# Substitutions in a minibinder against a rhodanese domain-containing protein

The target is a rhodanese domain-containing protein from an Actinomycetota bacterium.

Target sequence: MDIEFNKGRIDKDELKQAIEEKEVKVVEVMPASEYENGHIKSALNIEPSKIKDLAPKLLKKDDNIVVYCKDLTCLQSPFLVRWLRERGYKKVLDYEEGKADWKAAGYPMDYGKQP

Starting binder sequence: DRELRRILRELRELVRSMGGSAVRAAFDELFDLARRAISGSGSSDEAREARRDRIEDHFFDLMMRFMAAAGKSPDRRDRRRLFELMDRLFREIV

Structure prediction before any mutation:
Amino acid sequence: MDIEFNKGRIDKDELKQAIEEKEVKVVEVMPASEYENGHIKSALNIEPSKIKDLAPKLLKKDDNIVVYCKDLTCLQSPFLVRWLRERGYKKVLDYEEGKADWKAAGYPMDYGKQP
Amino acid sequence: DRELRRILRELRELVRSMGGSAVRAAFDELFDLARRAISGSGSSDEAREARRDRIEDHFFDLMMRFMAAAGKSPDRRDRRRLFELMDRLFREIV
Repeated sequence: MDIEFNKGRIDKDELKQAIEEKEVKVVEVMPASEYENGHIKSALNIEPSKIKDLAPKLLKKDDNIVVYCKDLTCLQSPFLVRWLRERGYKKVLDYEEGKADWKAAGYPMDYGKQP
Repeated sequence: DRELRRILRELRELVRSMGGSAVRAAFDELFDLARRAISGSGSSDEAREARRDRIEDHFFDLMMRFMAAAGKSPDRRDRRRLFELMDRLFREIV
């Protein structure tokens, strides 16, 4: 699939296809307890306050990255997308509707500490 | 310095209008740390840089916690305004 990083956002159907094609790294930016209680299948967890330390360890600058959190009320996801772009992560999208939208669609989820 | 004080004043007014004890408590912690950063400028260069790094790490953590609490507000206009102010605050501290 052709991912349009200039738009800055991705919807659930585009994200599902990108995951199936193994084209993106998906990152949940929520507390570990929220991640463990259900996350998008294959997603990594980076707690927002730890992104400065963990992003260099888990992400490469030219990775295709999708960031999400709880739902449309989340302020951390769009902030951290900007933060990543300013630090040289050039291909970062915000899945703004977040975990709630994914769960409501019945799309694949995992549980526990593993992606 | 003057811009940081203005941002904090605008945030305080927004937080007061939004309501909610959790949002106010998180903001009070952030505000107190910001005030200490403003007033702590008399140290040596090495000591000042080390304290600044610790303060910056604390600011980032408090900002994330504050955003989590404030994101629960039902008013989209308040959340958008708060995001803009937090972005400005981050640029003043980092």

All structures and outcomes here are computed predictions, and none has been checked by experiment.

## Round 1

M64Y + A68L changes two residues in the binder's helix 3: Met64, which rests against target Pro48 and Phe79, and Ala68, which grazes target Gln76. Predicted binding is essentially unchanged, and the starting design is retained. The binder shifts, placing Tyr64 against target Pro31 and leaving Leu68 without a stable partner. New salt bridges to target Lys52 may offset lost packing at target Ser49, Ile51 and Leu75.

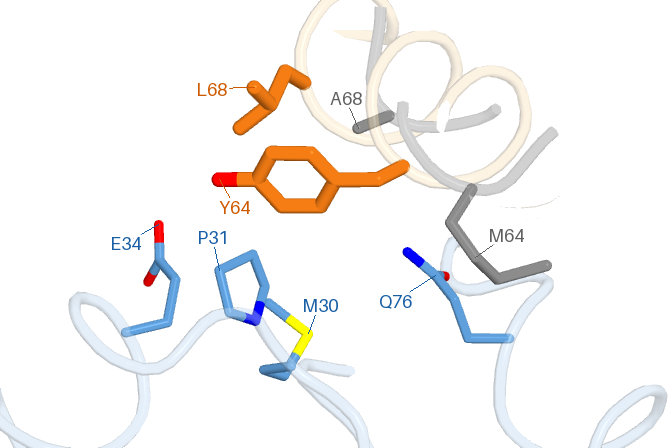
M64Y + A68L near target Pro31 and Gln76, with the old binder overlaid on the new pose, old side chains gray, new ones orange and target residues blue. In every panel, a dashed line is a polar contact in that particular model; the text follows the consensus of the predictions, so the two can differ.

## Round 2

In F60Y + D87T, binder Phe60 starts against target Ser49 and Ile51, while Asp87, in helix 4, forms a salt bridge with target Arg82. The variant comes out far behind in the prediction, with no reliable placement. Burying a new hydroxyl or removing the charge pair could be responsible.

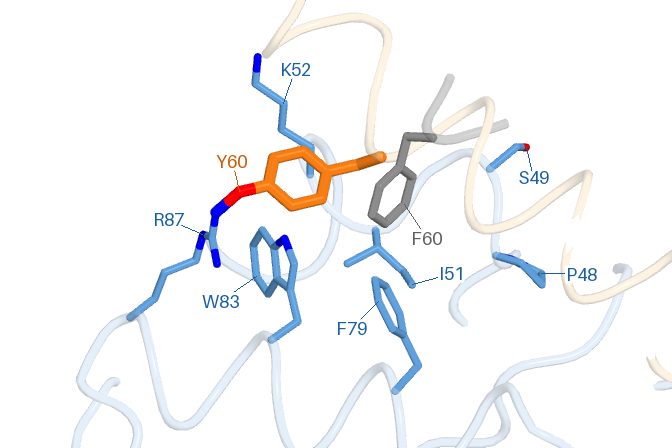
F60Y with target Ser49, Ile51 and Trp83.

## Round 3

D61E + G71A + V94A alters binder Asp61, which contacts target Ser49, along with Gly71 and Val94, which skim target Thr73 and Leu75, and Arg87, respectively. Predicted binding is reduced, and the pose becomes uncertain. These sparse contacts do not explain the loss.

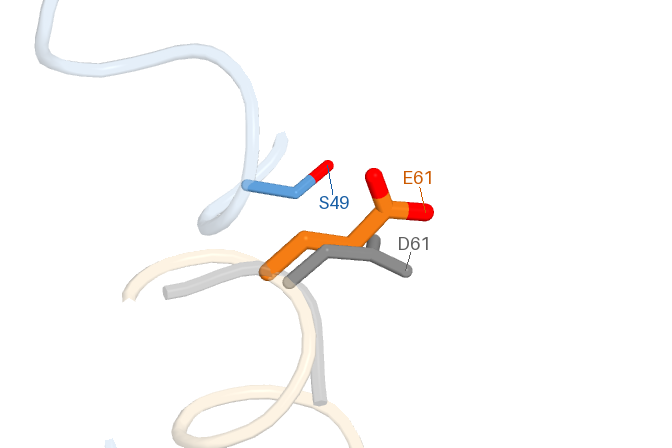
D61E beside target Ser49.

## Round 4

A68R + R91Y replaces binder Ala68, at the edge of target Gln76, and Arg91, which pairs with target Glu86. The variant comes out level in the prediction and is not adopted. Arg68 finds no lasting contact, and Tyr91 lies against target Arg82. The shifted binder gains salt bridges to target Lys52, perhaps compensating for lost packing on target Phe79.

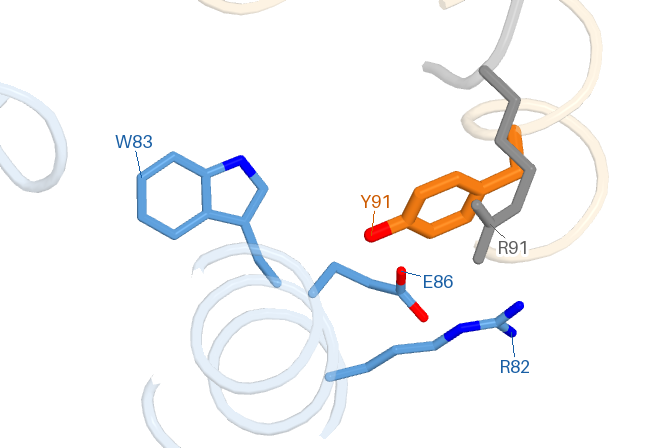
R91Y with target Arg82, Trp83 and Glu86.

## Round 5

D61I + F83N + D87M + F90M affects binder Asp61, against target Ser49, and three helix 4 residues. Of these, Phe83 covers target Pro78, Phe79 and Arg82, Asp87 pairs with that arginine, and Phe90 meets target Phe79 and Trp83. Predicted binding is sharply reduced, leaving no dependable pose. A small polar asparagine seems a poor replacement for the ring at 83, though its effect is not isolated.

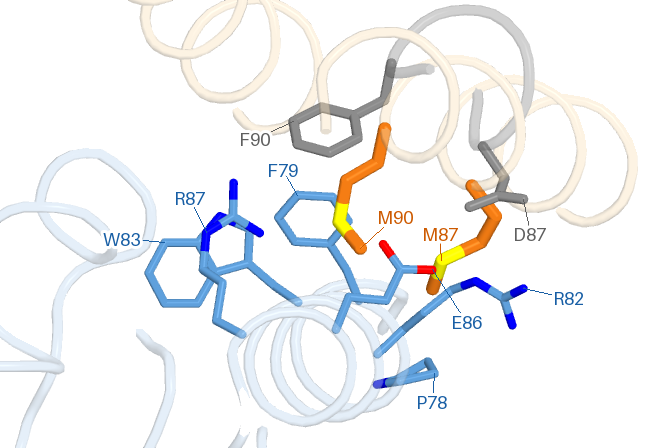
F90M and D87M near target Phe79, Arg82 and Trp83.

## Round 6

M63F + M64F + G71H + V94D changes two binder methionines that contact target Phe79, with Met64 also reaching target Pro48. Binder Gly71 and Val94 are peripheral. The set is predicted to weaken binding, and the binder's position is unresolved. Two adjacent rigid rings may fit less easily than flexible methionines.

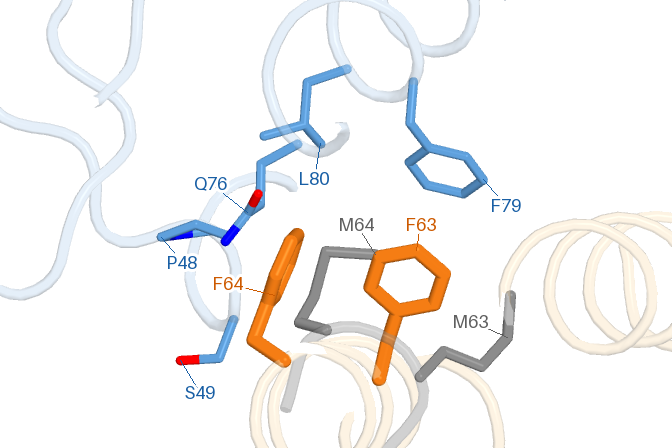
M64F and M63F near target Pro48 and Phe79.

## Round 7

F60Y + M63V + A68M involves binder Phe60, on target Ser49 and Ile51, Met63, on target Phe79, and Ala68, near target Gln76. The variant falls far behind in the prediction and has no credible pose. F60Y is shared with round 2, which casts suspicion on the hydroxyl without proving it responsible.

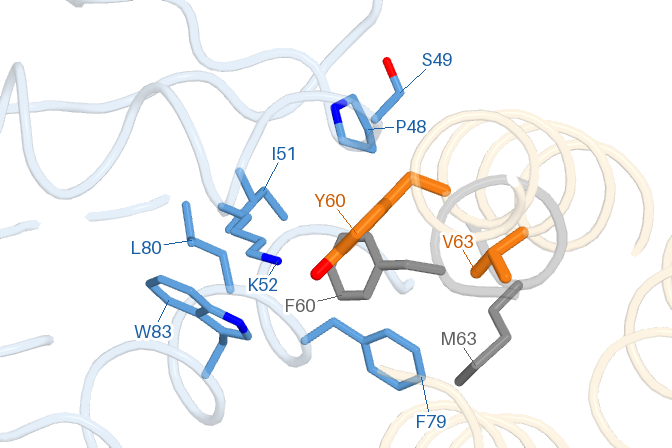
F60Y and M63V near target Ile51 and Phe79.

## Round 8

D57N + D87N neutralizes the binder aspartates that pair with target Lys52 and Arg82, respectively. Predicted binding is reduced. Asn57 only brushes the lysine, while Asn87 lies against target Phe79 and Arg82. The amides probably offer too little in exchange for two salt bridges.

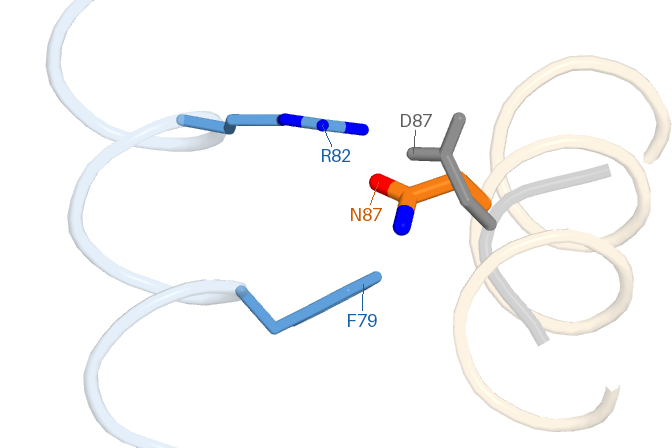
D87N with target Phe79 and Arg82.

## Round 9

D57N + M67L + R80V changes binder Asp57, paired with target Lys52, Met67, against target Leu75, Gln76 and Phe79, and Arg80, which has no consistent partner. Predicted binding is about the same, so the starting design stays. Asn57 hydrogen-bonds to the lysine, Leu67 keeps the leucine and phenylalanine contacts, and Val80 reaches target Ile3 and Phe5. This added packing may balance the lost charge pair.

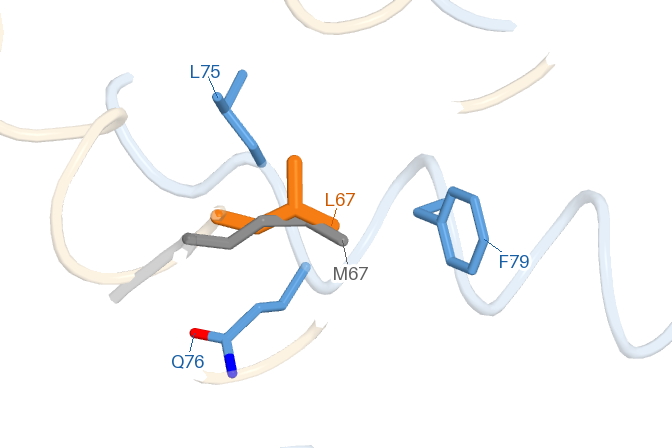
M67L with target Leu75, Gln76 and Phe79.

## Round 10

M67R + L82P + F83R + D87Y replaces binder Met67 and Phe83, both on the patch around target Phe79. It also changes Leu82, which grazes target Leu75, and Asp87, the partner of target Arg82. The combination is predicted to weaken binding greatly, and no trustworthy complex emerges. Two charges on a nonpolar patch and a proline within helix 4 are all plausible causes.

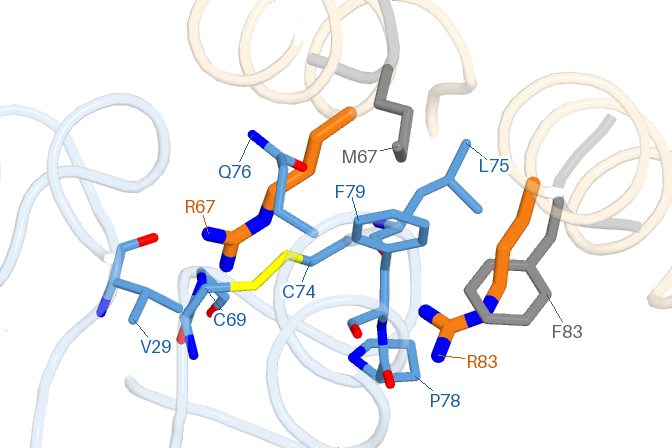
F83R and M67R near target Leu75, Pro78 and Phe79, with the variant overlaid on the earlier design's pose.

## Round 11

R79Y + L82I + F83Y alters binder Arg79, against target Thr73, Leu82, just reaching target Leu75, and Phe83, over target Pro78, Phe79 and Arg82. The variant comes out behind in the prediction, with its placement in doubt. The site around binder position 83 may lack room for a hydroxyl, but the other substitutions could also contribute.

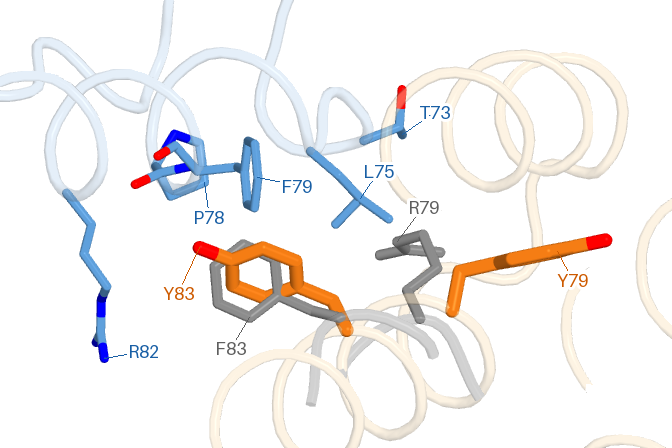
F83Y and R79Y near target Thr73, Pro78 and Phe79.

## Round 12

M67L + A68Y changes binder Met67, on target Leu75, Gln76 and Phe79, and Ala68, in marginal contact with the same glutamine. Predicted binding is improved, and this variant becomes the best design so far. Leu67 holds target Leu75 and Phe79, while Tyr68 takes over the packing on target Gln76. A flat ring may suit the glutamine better than the leucine and arginine tried at 68, although A68Y is never tested alone.

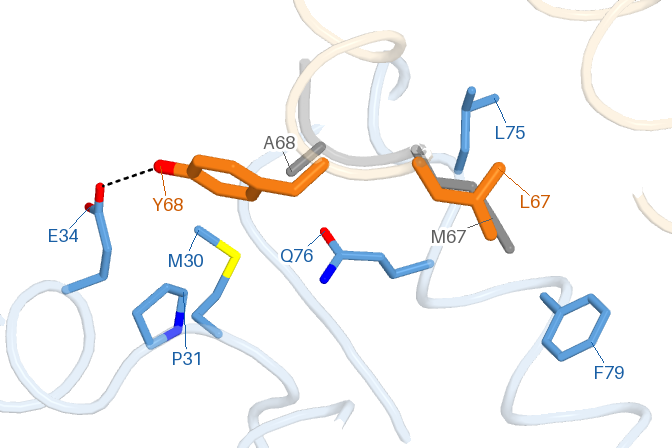
M67L + A68Y with target Leu75, Gln76 and Phe79.

## Round 13

D57Q + F60N + D61Q + Y68F is applied to the round 12 design. There, binder Asp57 pairs with target Lys52, Phe60 contacts target Ile51, Lys52 and Trp83, Asp61 skims target Ser49, and Tyr68 rests on target Gln76. Predicted binding is greatly reduced, with no convincing pose. Putting a small polar group at 60 probably sacrifices hydrophobic packing, though three other changes accompany it.

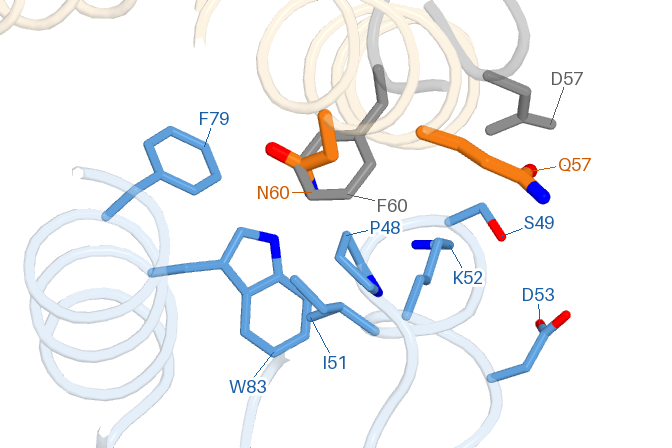
F60N and D57Q near target Ile51, Lys52 and Trp83.

## Round 14

D57N + M63V + R79K + D87F replaces the binder aspartates paired with target Lys52 and Arg82, together with Met63, on target Phe79, and Arg79, on target Thr73. The variant comes out ahead in the prediction, and all four substitutions are carried forward.

Phe87 spans target Phe79, Arg82, Trp83 and Glu86, and Val63 keeps its contact with that phenylalanine. Asn57 and Lys79 make only glancing contacts, and binder Tyr68 loses its packing. Binder Glu56 now supplies a salt bridge to target Lys52. The broad packing of Phe87 is a plausible, though not isolated, source of the gain. Thr, Met, Asn and Tyr at 87 all appear in variants that fall behind, yet the result here suggests the original charge pair is dispensable.

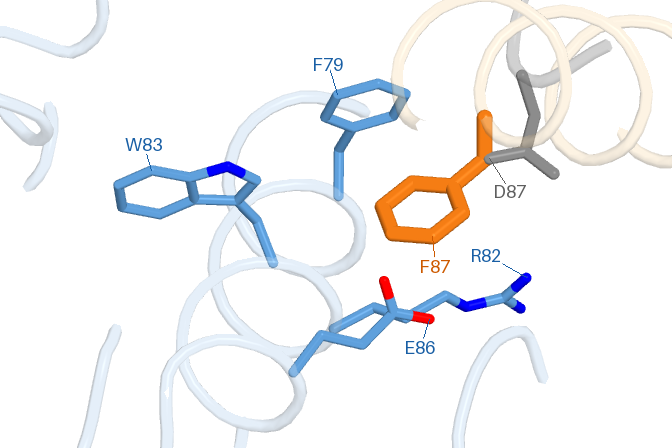
D87F with target Phe79, Arg82, Trp83 and Glu86.

## Round 15

F60L + F66L + F90V removes three binder rings. Phe60 now contacts target Pro48, Ser49, Ile51 and Leu80, Phe66 has no regular target partner, and Phe90 meets target Phe79 and Trp83. The set is predicted to strengthen binding and yields the best design so far.

Leu60 settles against target Lys52 and Trp83, Val90 retains target Phe79, and Leu66 stays out of the interface. Binder Met64 gains target Ile51 but loses target Leu80. Binder Asp53 forms a salt bridge with target Lys52, while also approaching the like-charged target Asp53. Smaller nonpolar side chains may let the helices seat better.

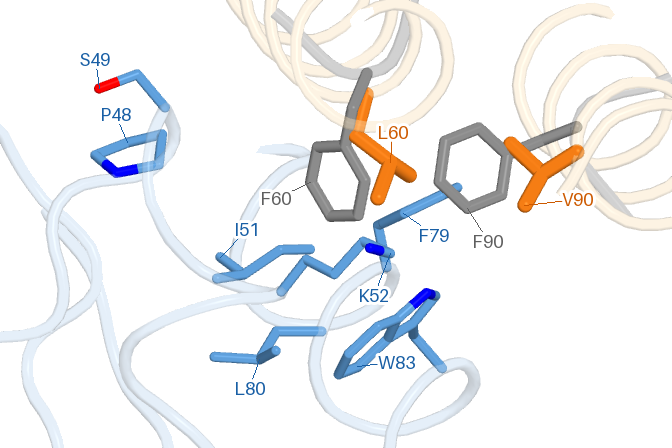
F60L and F90V near target Lys52, Phe79 and Trp83.

## Round 16

E56K + M64R + L67I + R76L changes binder Glu56, paired with target Lys52, and Met64, which contacts target Pro48, Ile51, Gln76 and Phe79. It also changes Leu67, on target Leu75 and Phe79, and Arg76, which touches target Ile3 and hydrogen-bonds to the backbone of target Met1. Predicted binding is much reduced, and no pose is well supported. Lys56 may repel the target lysine, and Arg64 would bring charge into a largely nonpolar site.

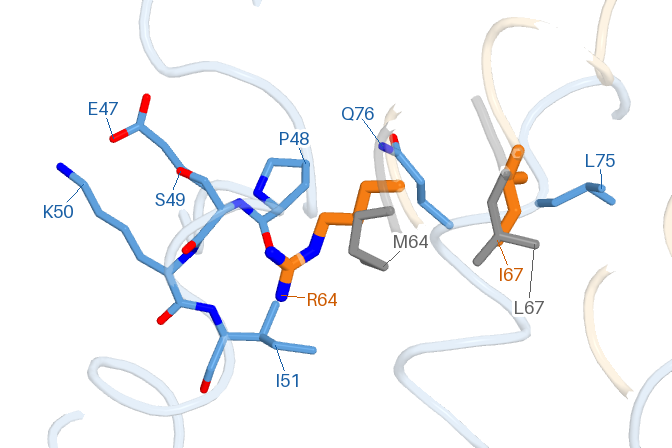
M64R and L67I near target Pro48, Ile51 and Leu75, with the variant overlaid on the earlier design's pose.

## Round 17

L67V + F83W shortens binder Leu67, on target Leu75 and Phe79, and enlarges Phe83, which sits among target Phe5, Pro78, Phe79 and Arg82. The variant lands far behind in the prediction, without a secure placement. Valine may reach too little of the surface, or tryptophan may crowd its site.

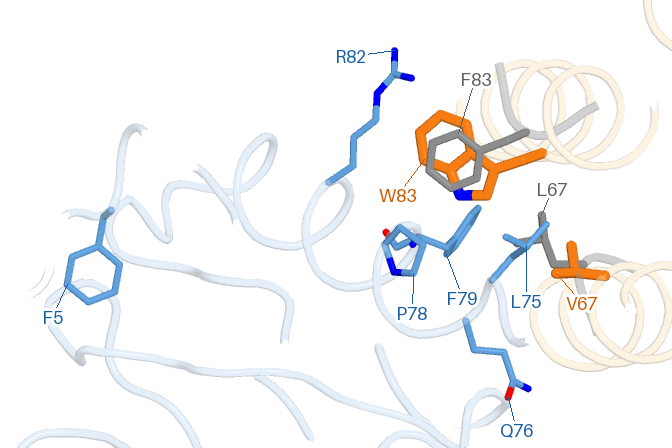
F83W and L67V near target Leu75, Pro78 and Phe79.

## Final design

The round 15 design is the best overall, carrying D57N + F60L + M63V + F66L + M67L + A68Y + R79K + D87F + F90V. It comes out far ahead of the start in the prediction, with a confidently modelled interface.

Final binder sequence: DRELRRILRELRELVRSMGGSAVRAAFDELFDLARRAISGSGSSDEAREARRDRIENHFLDLVMRLLYAAGKSPDRRDKRRLFELMFRLVREIV

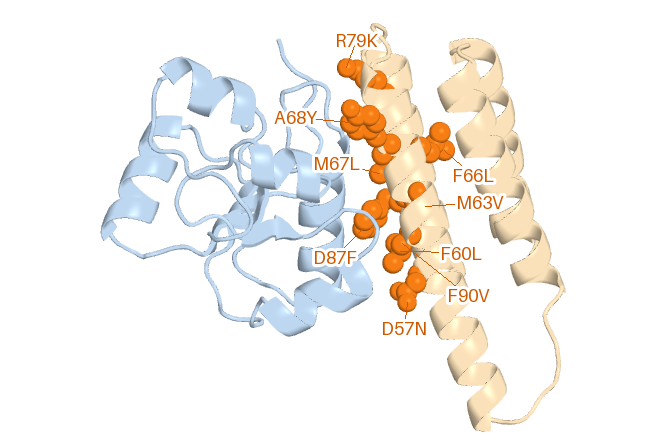
The final complex, with the target pale blue, the binder pale orange and side chains that differ from the start as orange spheres.

## What the target wants from a binder

The predictions favor nonpolar coverage of target Phe79 and its neighbors by binder helices 3 and 4. Val63, Met64, Leu67, Phe83, Phe87 and Val90 of the binder all contact that ring. Phenylalanine is favored at 83, where every variant with a replacement falls behind, and at 87, where it also covers target Arg82 and Trp83. Leucine suits binder position 60, beside target Lys52 and Trp83, and Tyr68 rests on target Gln76.

At the rim, the predictions favor complementary polar groups. Binder Asp53 and Glu56 pair with target Lys52, Glu84 with target Arg82, and Arg91 with target Glu86. Binder Arg76 and Arg80 hydrogen-bond to the target's N-terminal backbone.

The changes to avoid appear to be polar groups at binder positions 60 and 83, extra bulk at 83, charge or β-branching at 67, charge at 64, a positive residue at 56 and proline within helix 4. Because every round combines substitutions, these preferences for individual positions remain inferences.